Minibinder design against a Planctomycetia DUF4262 protein

The target is a DUF4262 domain-containing protein from Planctomycetia, and the sequence used may be one domain of it.

Target sequence: MKKFTPESYSAEVIRNIRLHGFHLTYVPAEEEPSFCYSTGLFETAGIPELFISSLPPALSGELAHSYARRFKASSPPVGQRIEKEKTDPFDYYLINVELADLREYVLASIKYYEDRPFSYLQLVFPDIDMLFPHEQGYDYDQVILGDYSGIGYLKR

Starting 64-residue binder: GKKRLILVFNPKTGEMSAAILNEDGSVSELSEEEEKKAEKLVKETEEELKNLEAAAKKHLRRRR

This is the structural model for those sequences.
């Protein structure tokens, strides 16, 4: 396991973006749920950065990498159910999320981009029965910061 | 907002790194106690990567 000095973290973010197209930051749960976010995809691949809440590191990391591979050089679908690929654990949605609602979360991206524009999508995942938050019987407590209202509005 | 332990991982190499992230976006070095927490989390993550479907089912069952 590698450890960072105060001066080396910004350099590591830049290094990962340069060498791999993006950097992933995972924040474990404490008083609040865990989250994971990308830095660099907007710049290197022309797709939104990805924010994932309430999943452990292994799932978060693999979903973020699947997203990057799957949607580079394209436009990720927003607001519609995305069928999982073979290596993904489940289907998911991608929803718009405003930077104002991520301001306390995506600190590395705010620092990296400074005044340059960037955007995020949030990945929304189902419960154990493959039900999503807008579906009747959904039974999980995931944090959704993005705009899920349009999806829930169409449930009938 | 406060100081938080973070993991940074490289999907191509499988390397994992840890730091303490401050509210201003800077990082601090880990204490010995924080280092032990990070090592535990890294080991748990490595086990979960061996079978993501099983890890997903285990995580999603916490409500039951």
């Amino acid at each position: 396991m590698k450890k960072f000095t105060p001066e080396s973290y910004s350099a590591e973010v830049i290094r990962n973006i340069r060498l791999h197209g993006f950097h992933l930051t995972y924040v474990p749960a404490e008083e609040e749920p865990s989250f994971c976010y990308s830095t660099g995809l907007f710049e290197t691949a022309g797709i939104p950065e990805l924010f994932i809440s309430s999943l452990p590191p292994a799932l978060s990391g693999e979903l973020a990498h699947s997203y990057a591979r799957r949607f580079k050089a394209s436009s990720p679908p927003v607001g519609q159910r995305i069928e999982k690929e073979k290596t993904d654990p489940f289907d998911y949605y991608l929803i718009n999320v405003e930077l104002a609602d991520l301001r306390e979360y995506v600190l590395a991206s705010i620092k990296y981009y400074e005044d340059r524009p960037f955007s995020y999508l949030q990945l929304v995942f189902p419960d154990i029965d493959m039900l999503f938050p807008h579906e009747q019987g959904y039974d999980y407590d995931q944090v959704i910061l993005g705009d899920y209202s349009g999806i829930g509005y169409l449930k009938r | 907002g406060k100081k938080r332990l973070i993991l940074v991982f490289n999907p191509k190499t499988g390397e994992m790194s840890a730091a303490i992230l401050n509210e201003d976006g800077s990082v601090s070095e880990l204490s010995e106690e924080e280092e032990k927490k990070a090592e535990k989390l890294v080991k748990e993550t490595e086990e979960e990567l061996k079978n993501l479907e099983a890890a997903a089912k285990k995580h999603l069952r916490r409500r039951r």

The site centres on the target strand from His23 to Val27, which pairs with the binder's first strand. The target's N-terminal segment meets the binder's second strand and first helix, while a largely nonpolar patch including Pro56, Leu59, Phe90 and Tyr140 receives the second helix. All structures and binding outcomes here are predictions based on a modeled interface, not measurements.

Changes are always in the binder, and each variant is compared with the baseline, the best design so far.

In L5V/A18V/E35H, the original Leu5 grazes target Tyr26 to Pro28, Ala18 makes backbone hydrogen bonds with target Lys2 and Phe4, and Glu35 forms a salt bridge with target Lys3. Predicted binding is reduced. Val18 rests against target Met1 without those backbone bonds, and His35 offers target Lys3 only a hydrogen bond. A weaker hold on the target's N-terminus is a plausible cause.

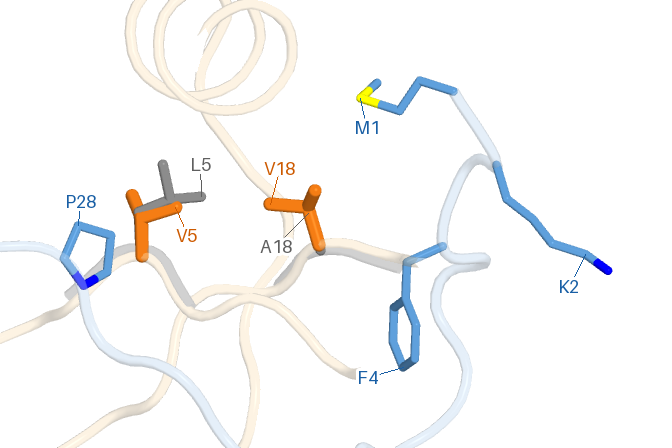
A18V and L5V near target Met1, Lys2, Phe4 and Pro28, with old side chains gray, new ones orange and target residues blue. Only one of the repeated predictions is pictured each time, with dashes for its possible hydrogen bonds; the discussion ignores those that don't recur across predictions.

F9L/E23Y/E29K/V42T alters Phe9, which sits among target Leu24, Tyr26, Pro57 and Gly61. Glu23 and Glu29 only brush the target, and Val42 meets its Met1. Predicted binding is essentially unchanged, and the baseline stays. Leu9 gives up target Gly61 but bonds to the backbone of target Leu24, Tyr23 lies against target Glu104 and Leu107, and Thr42 makes less contact. Gains and losses may cancel.

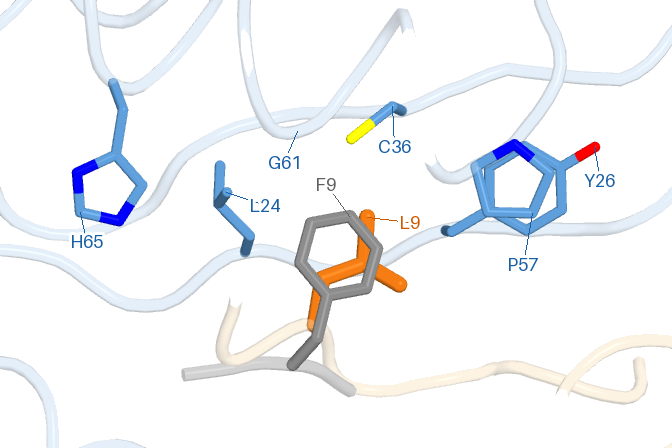
F9L with target Leu24, Tyr26, Pro57, Gly61 and His65.

L5G/E39K/R63H replaces the lightly engaged Leu5, the Glu39 beside target Met1, and the Arg63 that pairs with target Asp139. The combination is predicted to be damaging. Lys39 still reaches Met1, but His63 loses the salt bridge and keeps only target Tyr140. Glycine, being flexible, may also loosen the first strand.

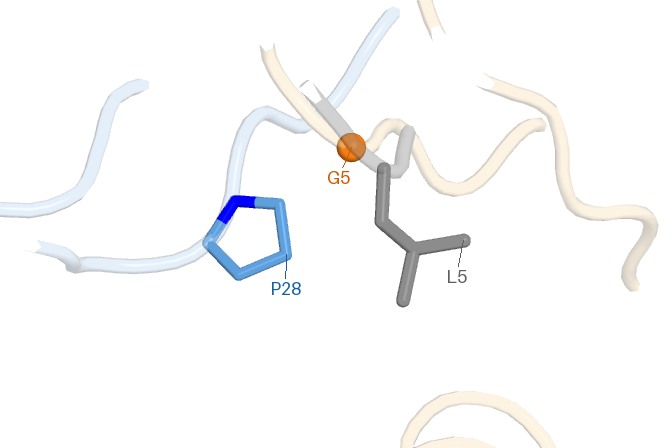
L5G beside target Pro28.

F9Y/A18D/E35G/R64E involves Phe9 in its nonpolar pocket, the backbone-bonded Ala18, the salt-bridging Glu35, and Arg64, which has no lasting target contact. Predicted binding is sharply reduced. The variant cannot be placed reliably on the target, so any explanation is tentative. A hydroxyl in the pocket, an aspartate in a strand and a glycine in a helix could each be costly.

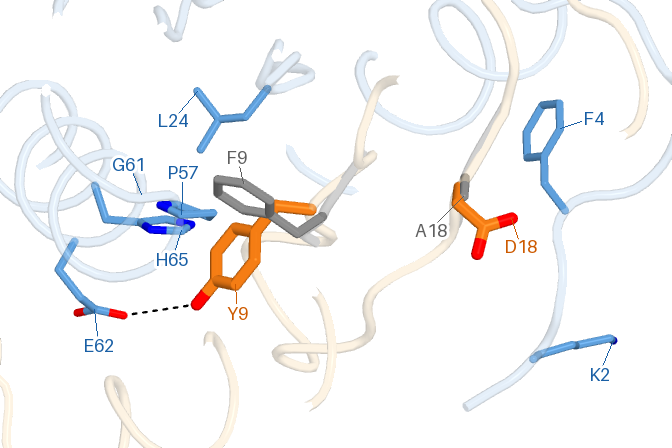
F9Y and A18D with target Lys2, Phe4, Leu24, Pro57, Gly61 and His65.

In T13E/H59F, Thr13 starts without a stable partner, while His59 hydrogen-bonds to the backbone of target Ser54 and to target Tyr140. This pair reduces predicted binding. Glu13 gains a salt bridge with target Arg15 and a hydrogen bond to target His20. Phe59 lies against target Ser54 to Pro56 and Tyr140 without histidine's hydrogen bonds. That trade may be costly in this setting, but the effects of the two changes cannot be separated.

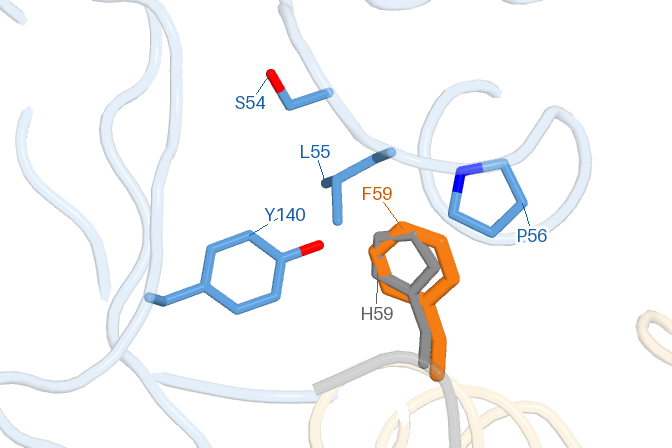
H59F among target Ser54, Leu55, Pro56 and Tyr140.

L5I/I6L/E35Q/R63L changes Leu5, the Ile6 that contacts target Tyr9 and Thr25, and the charged Glu35 and Arg63. Binding is predicted to be reduced. Ile5 settles against target Pro28 and Leu6 keeps the same partners, but the salt bridges to target Lys3 and Asp139 both disappear. Their loss is the likeliest reason, even though binder Lys2 finds a new one with target Glu31.

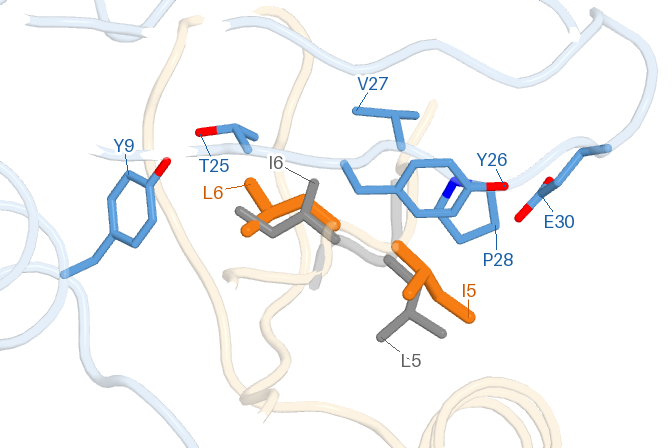
I6L and L5I with target Tyr9, Thr25, Tyr26, Val27 and Pro28.

For M16L/S17N, Met16 lies at the fringe of target Met1 and Lys2, and Ser17 sits against target Lys2 and Phe4. The changes are predicted to be damaging. Leu16 remains peripheral and Asn17 adds a hydrogen bond to the backbone of target Lys2, so the contacts do not explain the result.

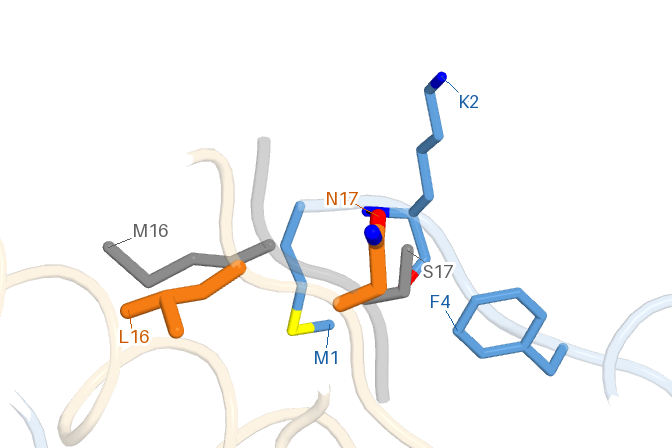
S17N and M16L near target Met1, Lys2 and Phe4.

M16V/E29P pairs another change at Met16 with one at Glu29, a loop residue that skims target Phe4 to Pro6. Predicted binding is reduced. Neither new residue stays in contact with the target. Little interface is lost, so the cost may lie in how valine and proline restrict the binder's loops.

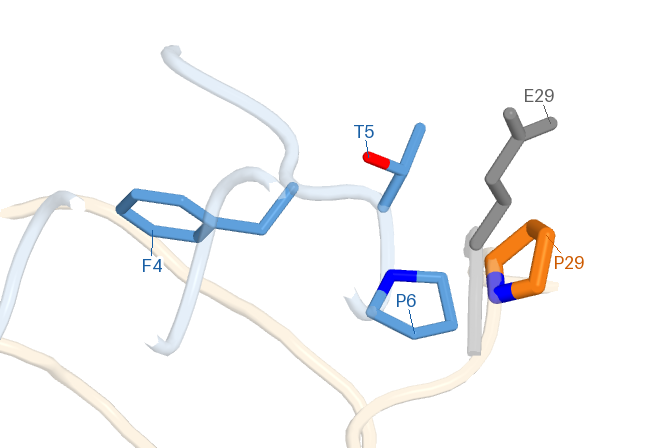
E29P near target Phe4, Thr5 and Pro6.

L5A/L7I falls within the first strand, where Leu5 makes slight contact and Leu7 meets target Tyr26 through both backbone and side chain. The variant is predicted to be damaging. Ile7 preserves both interactions and Ala5 stays marginal. Every replacement of Leu5 has come in a variant with reduced predicted binding, hinting that it supports the binder's fold, though it is never changed alone.

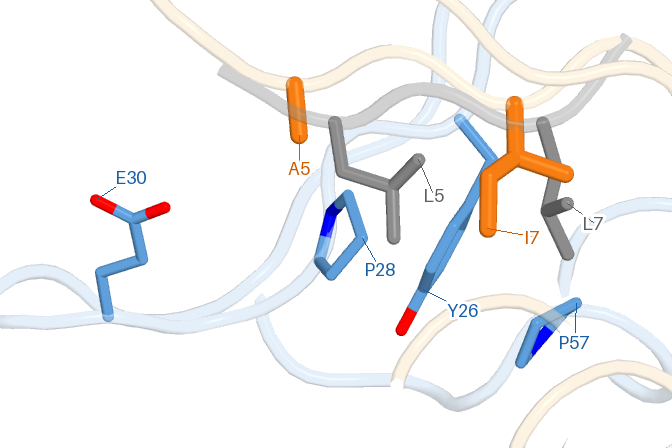
L7I and L5A with target Tyr26, Pro28, Glu30 and Pro57.

In L21I/E39I/A55L, Leu21 initially contacts target Leu107, Glu39 contacts target Met1, and Ala55 just reaches target Leu59. The set is predicted to be tolerated, with no clear gain, so the starting design remains the baseline. Ile21 loosens against Leu107, Ile39 keeps Met1, and Leu55 covers target Pro56 and Leu59. Better contact on the helix may offset poorer contact on the strand.

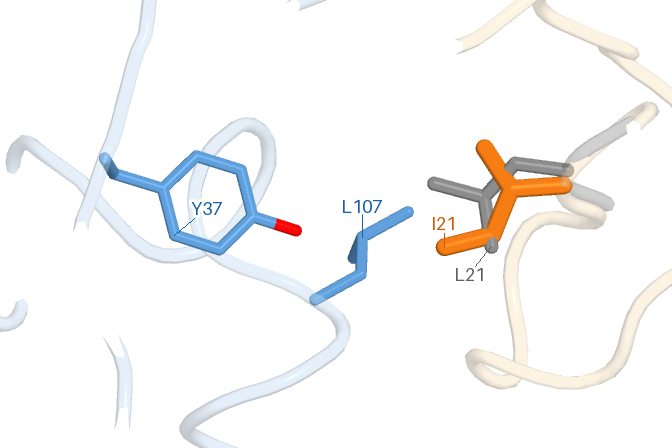
L21I beside target Tyr37 and Leu107.

G1S/E48R replaces Gly1, which has no consistent target contact, and Glu48, at the edge of target Pro56 and Ala58. It is predicted to be severely damaging. No dependable bound arrangement emerges, and the sparse original contacts do not say why. Reversing the charge at position 48 might disturb the binder's own helices.

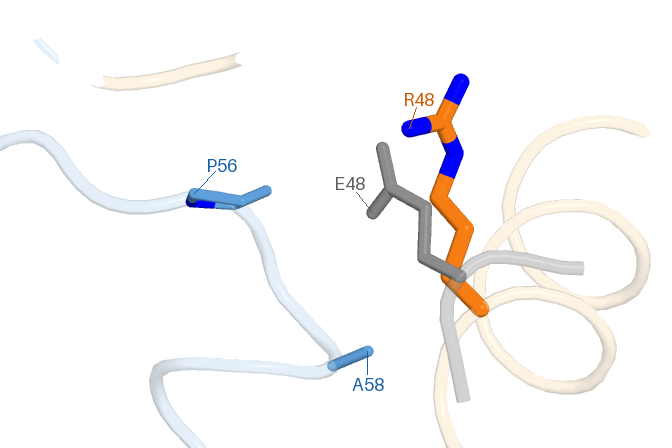
E48R near target Pro56 and Ala58.

K12P/L21M/L52I/H59F spans the interface. Lys12 lies against target His20, Leu21 against target Leu107, and Leu52 against target Ala58, Leu59 and Glu62, while His59 holds its hydrogen bonds. Predicted binding is improved, and this variant becomes the baseline. Met21 extends to target Tyr9, Ile52 adds target Pro89, and Phe59 again lies between target Pro56 and Tyr140. Pro12 eases away from His20 but may stiffen its loop.

Broader nonpolar contact probably helps, although H59F also appeared in a variant with reduced predicted binding and cannot take the credit. The backbone bond between Ala18 and target Phe4 is lost here, as in several earlier variants, so it seems dispensable.

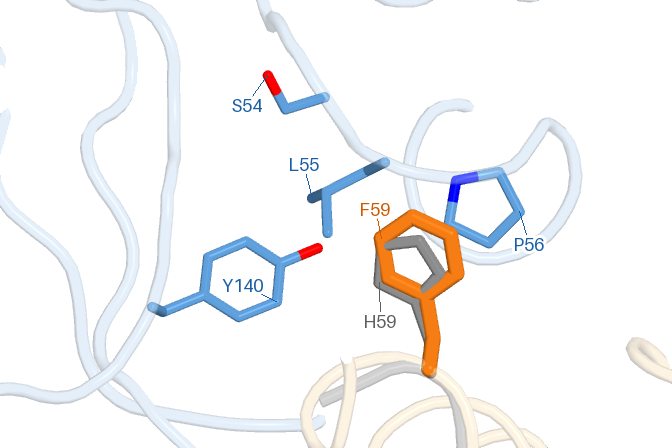
H59F with target Ser54, Leu55, Pro56 and Tyr140.

G25A/V42I/R63K acts on Gly25, which hardly reaches target Leu107 and Lys111, on Val42, now only grazing target Met1, and on Arg63, paired with target Asp139. The changes are predicted to be advantageous and are carried forward. Ala25 and Ile42 each add a carbon and make firmer contact with those same neighbours, probably filling small gaps. Lys63 rests on target Tyr140 and keeps the positive charge, though it shows no salt bridge in this model.

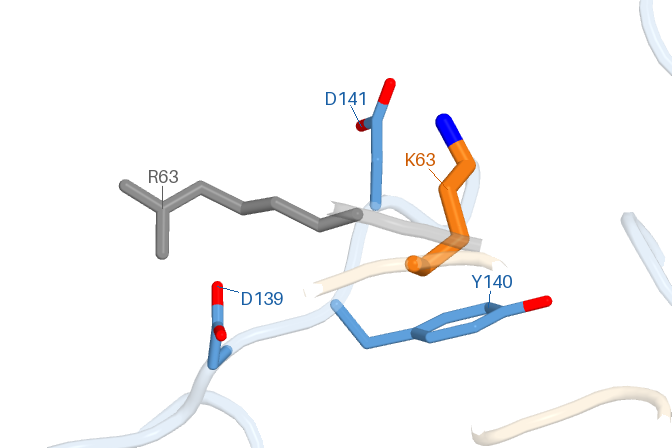
R63K near target Asp139, Tyr140 and Asp141.

F9L/T13E revisits two changes. In the current baseline, Phe9 fills its pocket and bonds to the backbone of target Leu24, while Thr13 still lacks a partner. Predicted binding is improved, and both changes join the baseline. Leu9 keeps target Leu24, Tyr26 and Pro57, and Glu13 pairs with target Arg15 despite the like charge of target Glu12 nearby. Binder Asn10 gains hydrogen bonds to target Asn16 and His20, suggesting that the whole loop seats better. Neither change came with a predicted gain earlier, so their value seems to depend on the surrounding sequence.

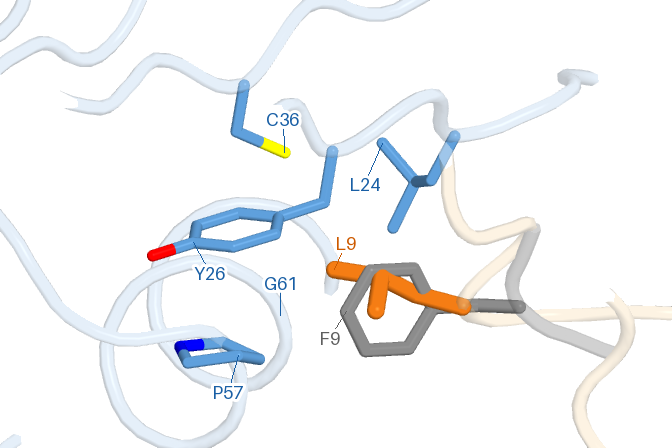
F9L with target Leu24, Tyr26, Cys36, Pro57 and Gly61.

L9R/L49K/R64Q changes the pocket residue Leu9, the Leu49 lying on target Ala58 and Glu62, and Arg64, which by now pairs with target Asp139. A large reduction in binding is predicted. Arg9 bonds to the backbone of target Pro57 but abandons target Leu24 and Tyr26, and Asn10 loses its backbone bonds to target Asn16 and His20. Lys49 makes little contact and Gln64 has no salt bridge. Placing charges at nonpolar contacts probably accounts for much of the drop.

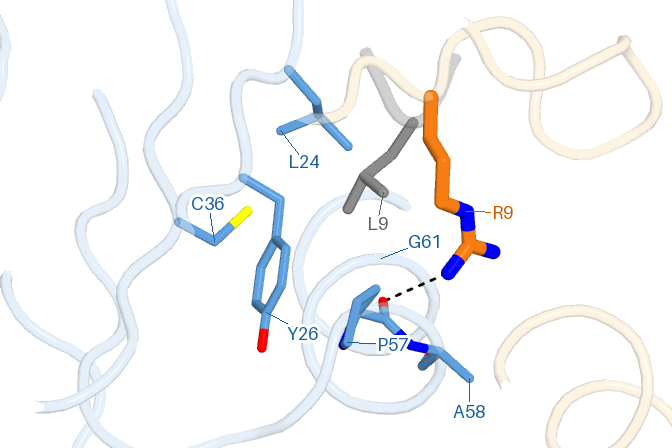
L9R with target Leu24, Tyr26, Pro57, Ala58 and Gly61.

In V8T/L9V/V27T/E29M, Val8 starts against target His23, Leu9 in its pocket, Val27 against target Pro6 and Tyr9, and Glu29 just within reach of target Phe4. Predicted binding is reduced, leaving the baseline in place. Thr8 hydrogen-bonds to target Glu12 and Thr27 to the backbone of target Thr5 and Pro6, while Met29 has no lasting contact. Val9 keeps leucine's partners but may fill the pocket less well, and the new hydrogen bonds may not repay the cost of burying hydroxyls.

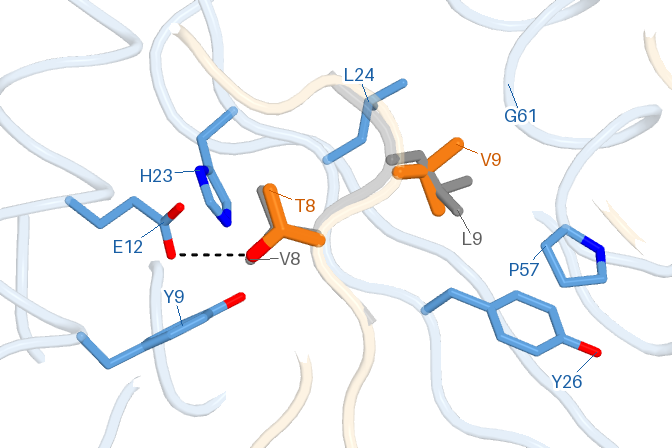
L9V and V8T with target Glu12, His23, Leu24, Tyr26 and Pro57.

The best design overall is F9L/K12P/T13E/L21M/G25A/V42I/L52I/H59F/R63K. Its predicted binding is greatly improved over the start, and its interface is modeled with confidence.

Final sequence: GKKRLILVLNPPEGEMSAAIMNEDASVSELSEEEEKKAEKLIKETEEELKNIEAAAKKFLRRKR

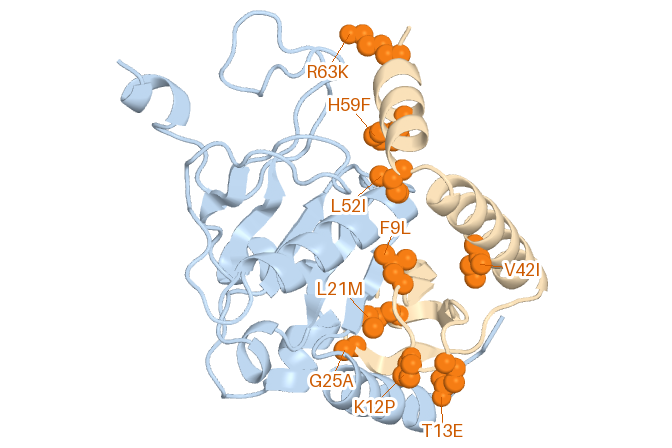
The final complex, with the target pale blue, the binder pale orange and side chains that differ from the start as orange spheres.

The predictions favor a binder whose first strand pairs with target Leu24 and Tyr26 through the backbone at positions 9 and 7. Position 9 suits a nonpolar side chain such as leucine, followed by a loop in which Asn10 hydrogen-bonds to the target and Glu13 meets target Arg15. Nonpolar residues are favored at 6, 8, 21, 25, 27 and 42, and at 49, 52, 56, 59 and 60 along the patch from target Pro56 to Tyr140. At the edges, the models favor an acid at 35 for target Lys3 and basic residues at 63 and 64, both of which pair with target Asp139 in the final design.

The predictions argue against charges at 9 and 49, removal of those edge salt bridges, and polar swaps at nonpolar contacts. Leu5, Met16, Ala18 and Glu48 also look best left alone, despite their modest side-chain contacts. Because every variant combines changes, these preferences are inferences from combinations.